# Shaping a minibinder against YncA

The target is the L-amino acid N-acyltransferase YncA from Bacteroidota.

Target sequence: MSEIINSEIINASAADIVTIQDIAEKTWWPTYSPILTDVQIRYMLDAIYSTETLLNVIQGGSQHFILIKDEAGVQGFASYGPRPDERNVYKLHKIYVLPDNHGKGYGAQLVAEVKRRLKMQGIHTLDLNVNRHNKAREFYEKMGFTVIQEEDVPIGPYWMNDYVMRLTF

Starting minibinder sequence: MSEEEEIEEIRREIYRIIREGNGFFTKFRKILEEVKKKATSKKMKEFYKELRKEYAKLYLKYTGFA

In silico complex, binder last:
């Protein structure tokens, strides 16, 4: 019986935007500082996690946000949704867990919940983009994702140099 | 064909690709590469920058980075 960590996953809504922004701010800097310049990190946080952008993706329904919380509050989030340019494929668009909680399995729980929901919808393929220099690739490999291609994504004046990873389940 | 006519033809093609849905990020990136290769005039260079902004808006509307 695990009494060590009690956690639950819940749906997010527009009411959770500030929480999502706070987690993104706290996770992007340690994640990307070894990879990207500070100027690019600031630019991308402002572009991806602005209130307007998050409101549009949540209320427009293109991304479904889920939160993982424990006794200390919300500790991480993920978003998933259909790949807009490929049928029957979903994408884990975002997944970030506050650094103090690494090693508690929260990332794996978020992935597992997304998989569970997708199975119920008859979806069996989940993709993601991860920077080629991001150590999180090892985490995704342990979850069963494999690299299927490289993708250099132009974002304003910058690039994200990614692997596309795929999980079939 | 004038530069303005070429620009408008490219805009129509991008709109068509997005409406069709299948593979539109890949197709849009290919158009970006072709416009970059041809961008010798000031007008075409500005159009390329515009297209990169449009691509980023579209990308961030639908997806993101894990």
């Amino acid at each position: 019986m695990s009494e060590i960590i009690n956690s639950e996953i819940i749906n997010a809504s527009a009411a959770d935007i500030v929480t999502i922004q706070d987690i993104a701010e706290k996770t992007w800097w340690p994640t990307y500082s070894p990879i990207l310049t500070d100027v690019q990190i600031r630019y991308m946080l402002d572009a991806i996690y602005s209130t307007e952008t998050l409101l549009n993706v949540i209320q427009g329904g293109s991304q479904h946000f889920i939160l993982i919380k424990d006794e200390a509050g919300v500790q991480g989030f993920a978003s998933y949704g259909p790949r807009p340019d490929e049928r029957n494929v979903y994408k884990l668009h975002k997944i970030y867990v506050l650094p103090d909680n690494h090693g508690k399995g929260y990332g794996a729980q978020l992935v597992a919940e997304v998989k569970r929901r997708l199975k119920m919808q008859g979806i069996h393929t989940l993709d993601l983009n991860v920077n080629r220099h991001n150590k999180a690739r090892e985490f995704y490999e342990k979850m069963g994702f494999t690299v299927i291609q490289e993708e250099d994504v132009p974002i304003g004046p910058y690039w994200m140099n990614d692997y596309v990873m795929r999980l079939t389940f | 064909m004038s530069e303005e006519e070429e620009i408008e033809e490219i805009r129509r093609e991008i709109y068509r690709i997005i409406r069709e849905g299948n593979g539109f990020f890949t197709k849009f990136r290919k158009i970006l590469e072709e416009v970059k290769k041809k961008a010798t005039s000031k007008k075409m260079k500005e159009f390329y920058k515009e297209l990169r902004k449009e691509y980023a808006k579209l990308y961030l509307k639908y997806t993101g980075f894990a």

Every structure here is a prediction, and every binding outcome is computed from those structures rather than measured.

## Binder helix 3 beside target Y43, A47 and I48

The first design puts L60G into the starting binder, a substitution expected to weaken binding. L60 rests against target A47 and I48, whereas glycine offers only a backbone hydrogen bond to target Q63. Uncovering this nonpolar patch is a plausible cause.

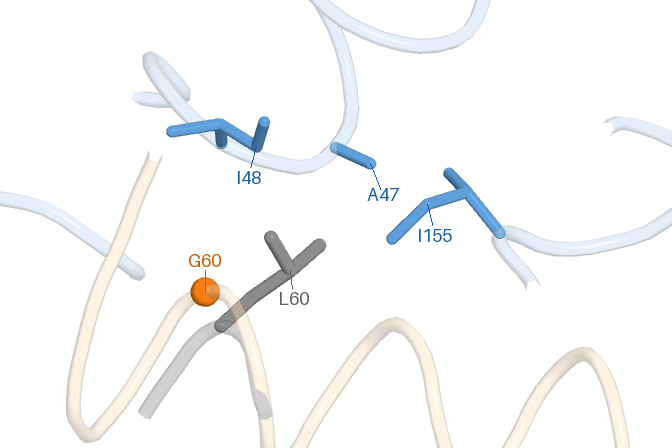
L60G beside target A47, I48 and I155, with the old side chain in gray, the new residue in orange and target residues in blue. Throughout, dashed lines are the polar contacts of just the one model drawn; a bond that most other predictions lack is treated as absent in the text.

The short version for L60K: worse predicted binding. Lysine cannot be placed reliably, so contacts do not explain the result, though a charged group would seem a poor match for target A47 and I48. The starting binder remains the current lead.

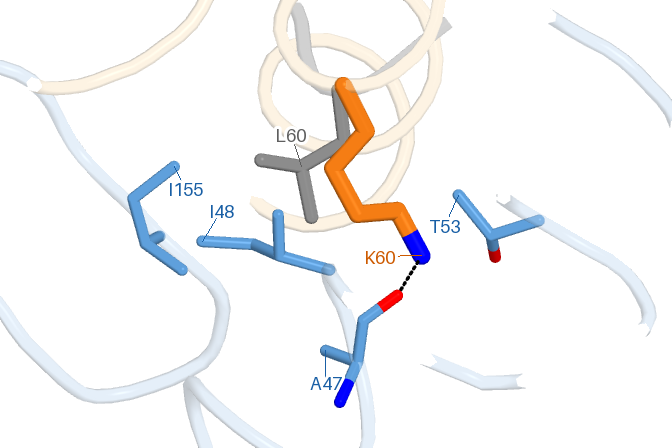
L60K near target A47, I48, T53 and I155.

In simulations of the complex, the A56M design is predicted to bind far more favorably than the current lead. Alanine touches only target I155, while methionine keeps that contact and reaches target Y43. The longer side chain probably fills space that alanine leaves empty. Binder R52 also gains contact with target P154. A56M is carried forward.

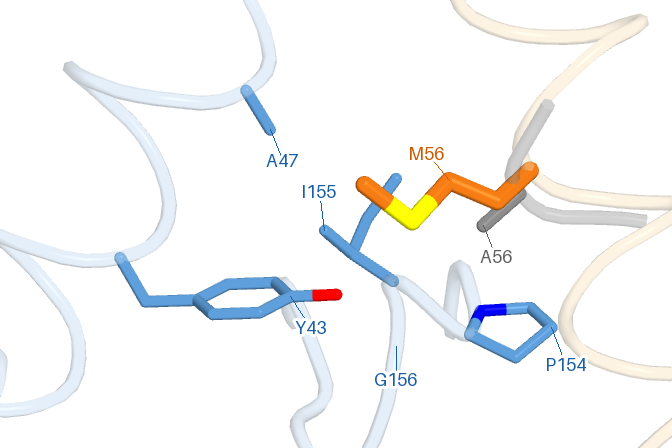
A56M among target Y43, A47, I155 and G156.

## The target's loops and the binder's C-terminal end

For the design combining F24Y and Y48E, predicted affinity declines sharply. Y24 keeps phenylalanine's contacts with target P84 and D85, while E48 gives up tyrosine's glancing contact with target W159. Binder R52 loses its hold on target P154 and the Y158 backbone, which may contribute to the drop.

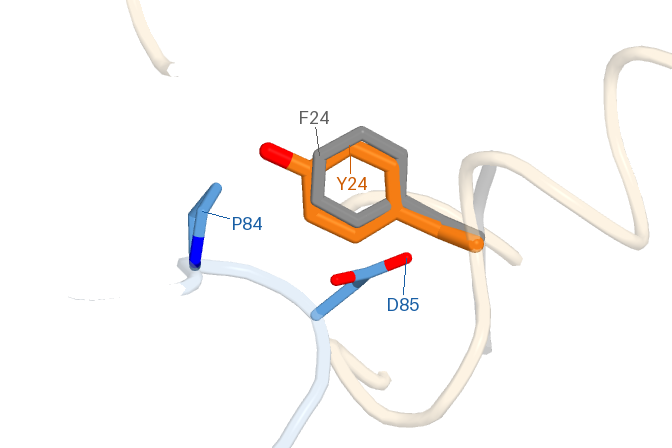
F24Y beside target P84 and D85.

R52K with T63K is expected to weaken binding greatly. R52 lies against target P154 and W159 and hydrogen-bonds to the backbone of G156 and Y158; lysine, lacking arginine's branched donor group, only grazes G156. K63 trades threonine's hydrogen bond to target K91 for a salt bridge with target E151, but brings positive charge near target R83 and K91. Either substitution could be responsible.

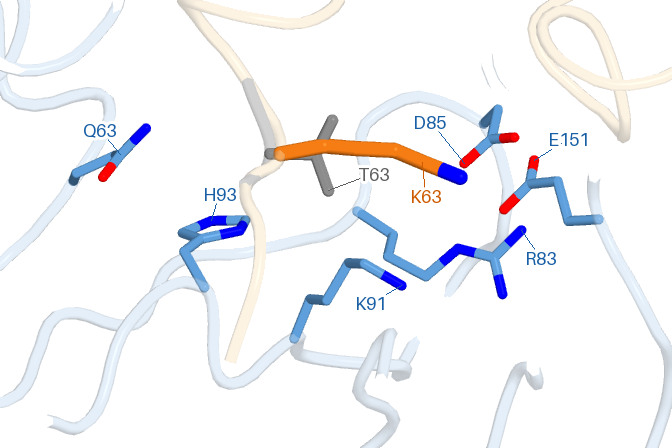
T63K among target Q63, R83, K91, H93 and E151.

The short version for Y48M, K61Y, T63Y and F65I together: much worse binding is expected. In the current lead, F65 sits in a largely nonpolar pocket that includes target M44, I48, V153 and M160, and T63 hydrogen-bonds to target K91. The new residues' positions are too uncertain to show which substitution matters.

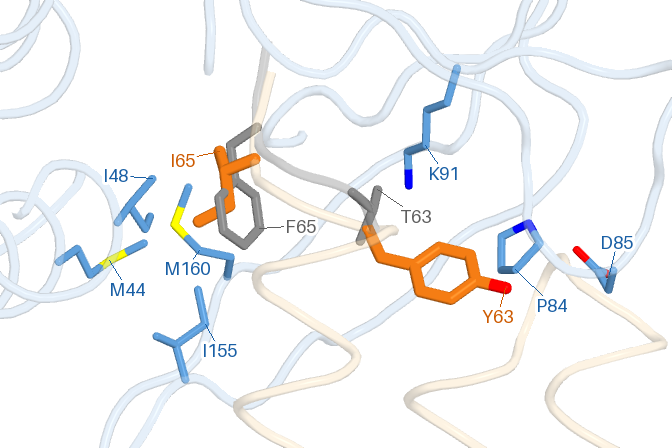
F65I and T63Y with target M44, I48, K91, I155 and M160.

Modelled with the target, the design carrying F24Y alone binds less favorably than the current lead. Tyrosine stays against target P84 but exchanges packing on target D85 for a backbone hydrogen bond. The added hydroxyl may be unhelpful at a site that prefers a nonpolar side chain.

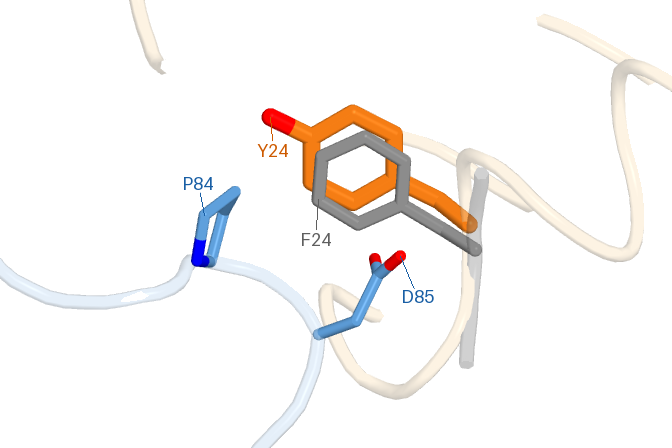
F24Y alone, next to target P84 and D85.

With F24Y, K61E, Y62L and G64N combined, computed affinity falls steeply. Beforehand, binder Y62 lies on target S62 and P84, the K61 backbone bonds to target S62 and Q63, and G64 skims target H93 and N129. No dependable arrangement emerges for the replacements, so the size of the loss goes unexplained.

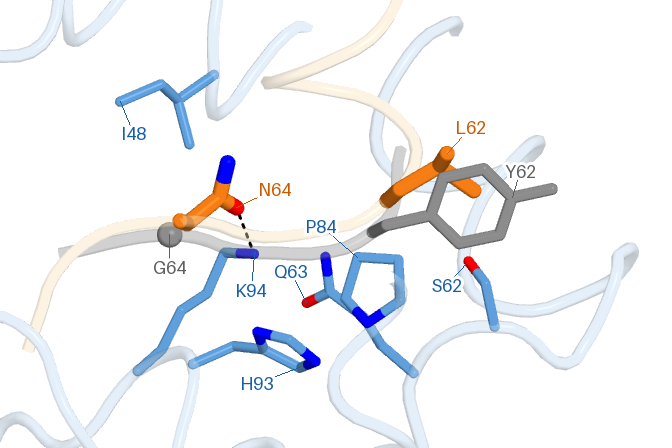
Y62L and G64N near target S62, Q63, P84, H93 and K94.

M56T is expected to leave binding about as it is. Threonine loses methionine's contact with target Y43, keeps target I155 and adds a hydrogen bond to the target G156 backbone. The polar contact may offset the lost packing, suggesting more than one way to occupy this site. The current lead keeps M56.

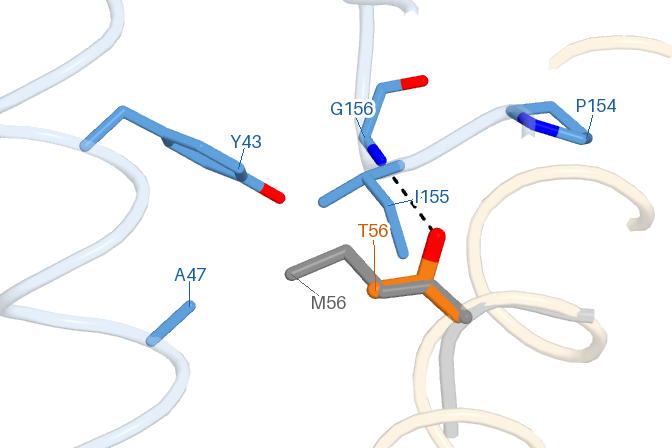
M56T among target Y43, I155 and G156.

## The target's strands around H93 and N129

The short version for G64E: a prediction of far weaker binding. Glycine only brushes target H93 and N129, whereas glutamate contacts H93 and forms a salt bridge with target K94. However, binder Y59 loses its hydrogen bond to target N129, and the L60 and K61 backbones lose theirs to target Q63. Making room for a side chain probably disturbs the neighboring backbone.

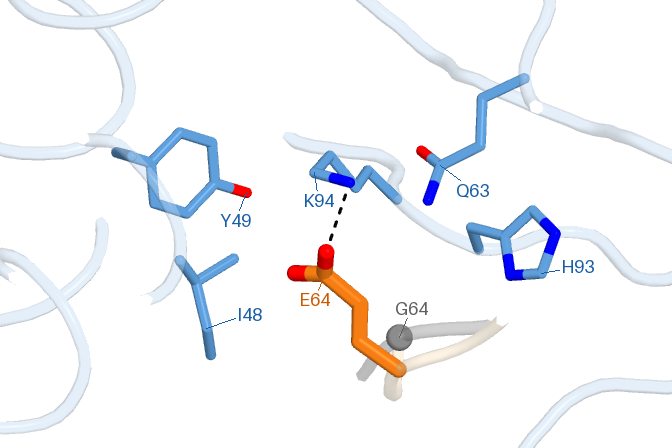
G64E beside target Q63, H93 and K94.

In the predicted complex, the design with Y59W and T63G binds more favorably than the current lead. Tryptophan stays on target V153 and packs against target N129, where tyrosine makes a hydrogen bond. G63 gives up threonine's contacts with target K91, and its backbone bonds to target H93 as well as Q63. A broader ring, less crowding near the strand, or both may help. The pair joins M56 in the current lead.

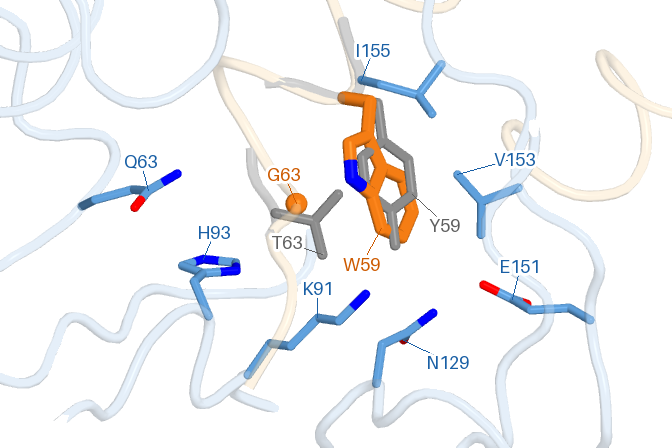
Y59W and T63G with target Q63, K91, H93, N129 and V153.

For the design with F24R, F25N, R52V and F65Y, predicted affinity drops a long way. R24 and N25 scarcely reach target D85, which both phenylalanines lie against. V52 touches target G156 but cannot supply arginine's hydrogen bonds. Y65 gains a hydrogen bond to target D162 while losing target I48 and V153. With several sites disturbed, no single cause stands out.

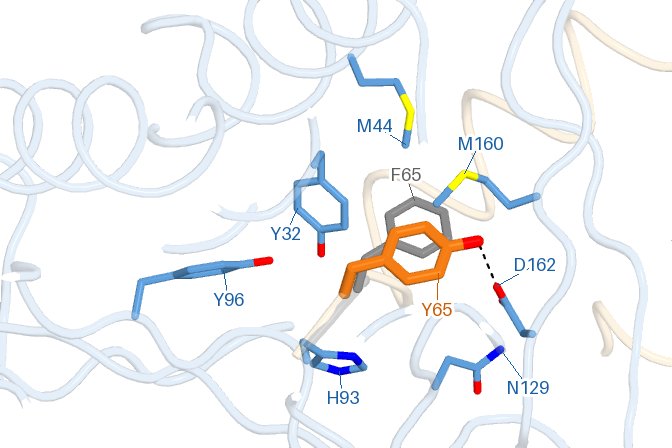
F65Y among target M44, H93, Y96, N129, M160 and D162.

Together, F24V, R52D, L60R and F65E are expected to weaken binding severely. V24 loses target P84, D52 loses arginine's bonds to the target loop, and R60 shifts from target I48 toward T53. E65 retains the backbone bonds to target H93 and Y96, but sheds most of phenylalanine's packing and puts negative charge near target D162. That mismatch is one of several plausible costs.

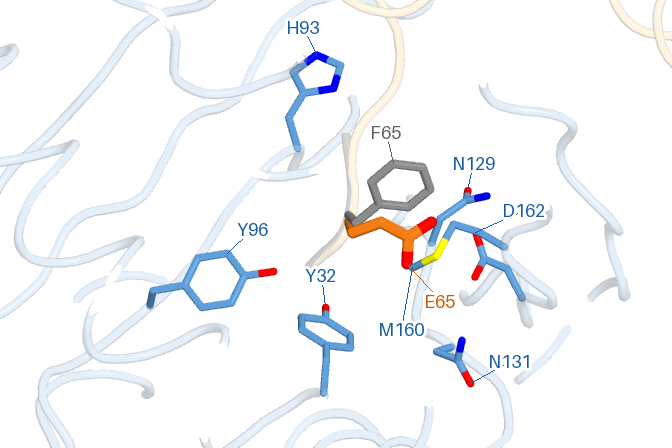
F65E among target H93, Y96, M160 and D162.

The short version for Y62R: poorer computed binding. Tyrosine spans target S62 and P84, while arginine keeps only P84, and the binder L60 backbone loses its bond to target Q63. A flat ring seems to cover this surface better than a flexible, charged chain.

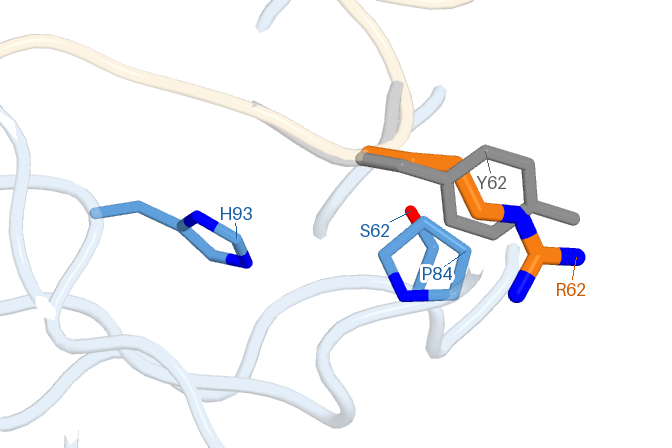
Y62R next to target S62, P84 and H93.

As modelled, the design with L32I, W59Y, G64N and A66G binds far less favorably than the current lead. Position 32 remains marginal to target P154, and Y59 exchanges target N129 for I48 and I155. N64 adds hydrogen bonds to target Q63 and K94, while the terminal residue leaves its backbone pairing with target N129 for Y49 and H93. The rearranged tail may be costly, though no substitution is isolated.

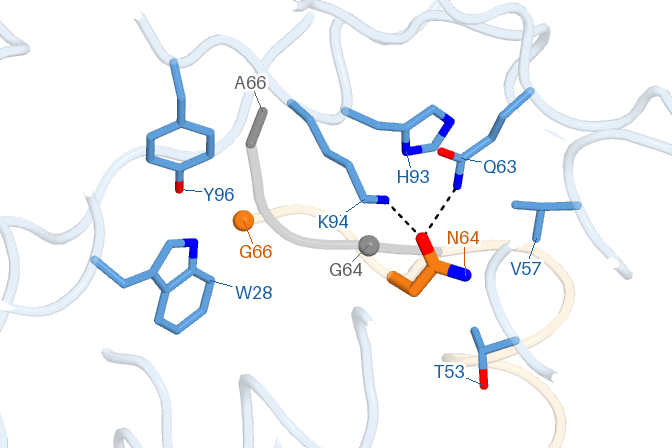
A66G and G64N near target Q63, H93, K94 and Y96, with the old binder laid onto the new pose.

## Binder helix 3 along target I48 and P157

For the design with N22D, K49M, K53M and L60I, predicted affinity improves. Neither lysine has a stable target contact, but M49 meets target P157 and M53 lightly touches target Y43 and G156. I60 covers target A47 and I48, where leucine in the current lead reaches only I48 of that pair. D22, like asparagine, just grazes target D85. Broader nonpolar contact is a reasonable explanation, but the credit belongs to the group, and all four are carried forward.

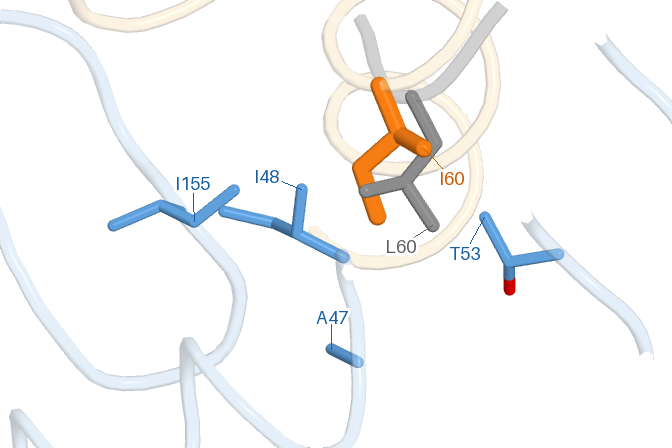
L60I beside target A47, I48, T53 and I155.

## Binder helix 2 and the target's P84–D85 loop

F25K is expected to weaken binding. Phenylalanine rests on target D85; lysine contacts target P84 and bonds to D85 through its backbone, but carries its charge close to target R83 and K91. Repulsion probably outweighs any benefit from the nearby aspartate. The backbone pairing of binder G23 with target D85 also disappears.

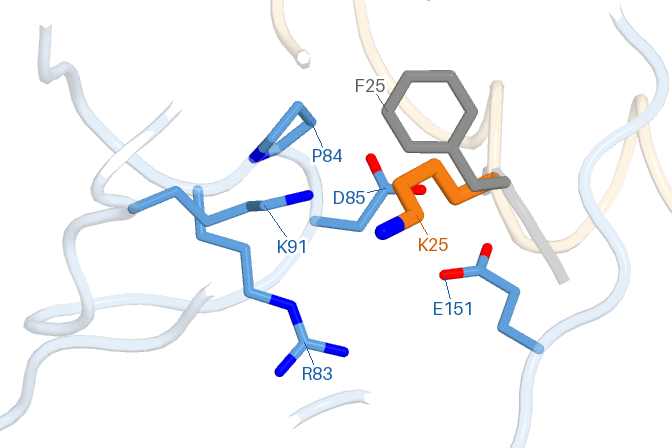
F25K among target R83, P84, D85 and K91.

The short version for F24M: no real change in predicted binding. Methionine keeps phenylalanine's contact with target P84 and loses the one with D85. Nonpolar cover for the proline may be enough here, with no ring required. The current lead retains F24.

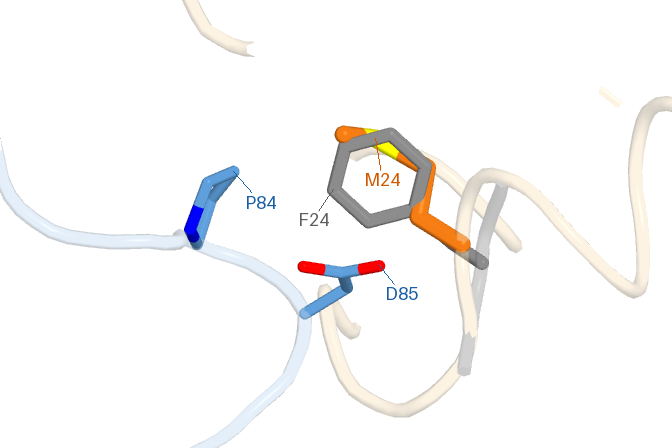
F24M beside target P84 and D85.

In the modelled complex, the design with F25R and W59R binds much less favorably than the current lead. R25 still touches target D85 but approaches target R83 and K91. R59 keeps target V153, loses tryptophan's contact with N129 and forms a salt bridge to target E151, again close to K91. Accumulated positive charge may cost more than the salt bridge returns.

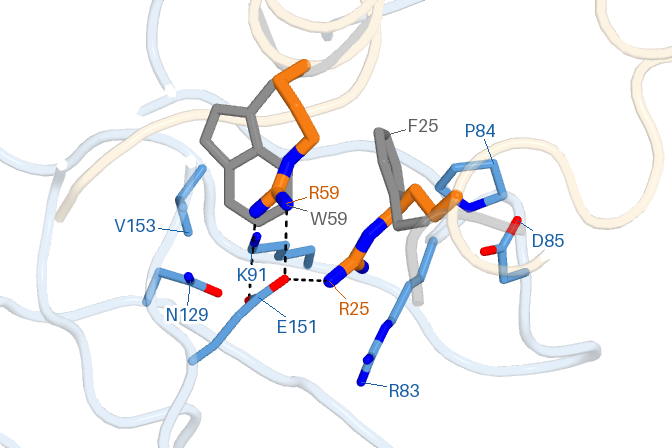
W59R and F25R with target R83, D85, K91, N129, E151 and V153.

## The whole interface

The best design carries N22D, K49M, K53M, A56M, Y59W, L60I and T63G. It is predicted to bind far better than the starting binder, and its interface is modelled with confidence.

Final sequence: MSEEEEIEEIRREIYRIIREGDGFFTKFRKILEEVKKKATSKKMKEFYMELRMEYMKLWIKYGGFA

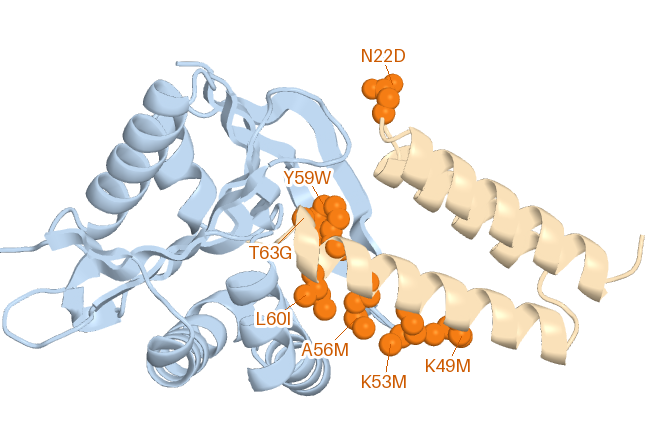
The final complex, with the target in pale blue, the binder in pale orange and side chains that differ from the start as orange spheres.

The predictions favor a largely nonpolar face on binder helix 3. Position 56 does best with more than alanine against target I155, and methionine and threonine serve about equally. Position 60 suits leucine or isoleucine over target A47 and I48. Binder W59 on target N129 and V153, G63 beside target H93, and M49 on target P157 are each favored as part of a group. Binder R52 holds the target's G156–Y158 backbone, and every design replacing it fares much worse, though always with other substitutions present.

Toward the binder's C terminus, the models favor tyrosine at 62, glycine at 64 and, on evidence from combined substitutions, phenylalanine at 65 in the pocket of target M44, I48, V153, I155 and M160. The backbones of binder F65 and A66 pair with target H93 and N129. At the target's P84–D85 loop, the preference is for phenylalanine or methionine at binder position 24 and phenylalanine at 25.

The predictions argue against positive charge near target R83 and K91, charged side chains on the nonpolar sites, and tyrosine at binder position 24. They also counsel against adding a salt bridge at the expense of existing packing or backbone hydrogen bonds.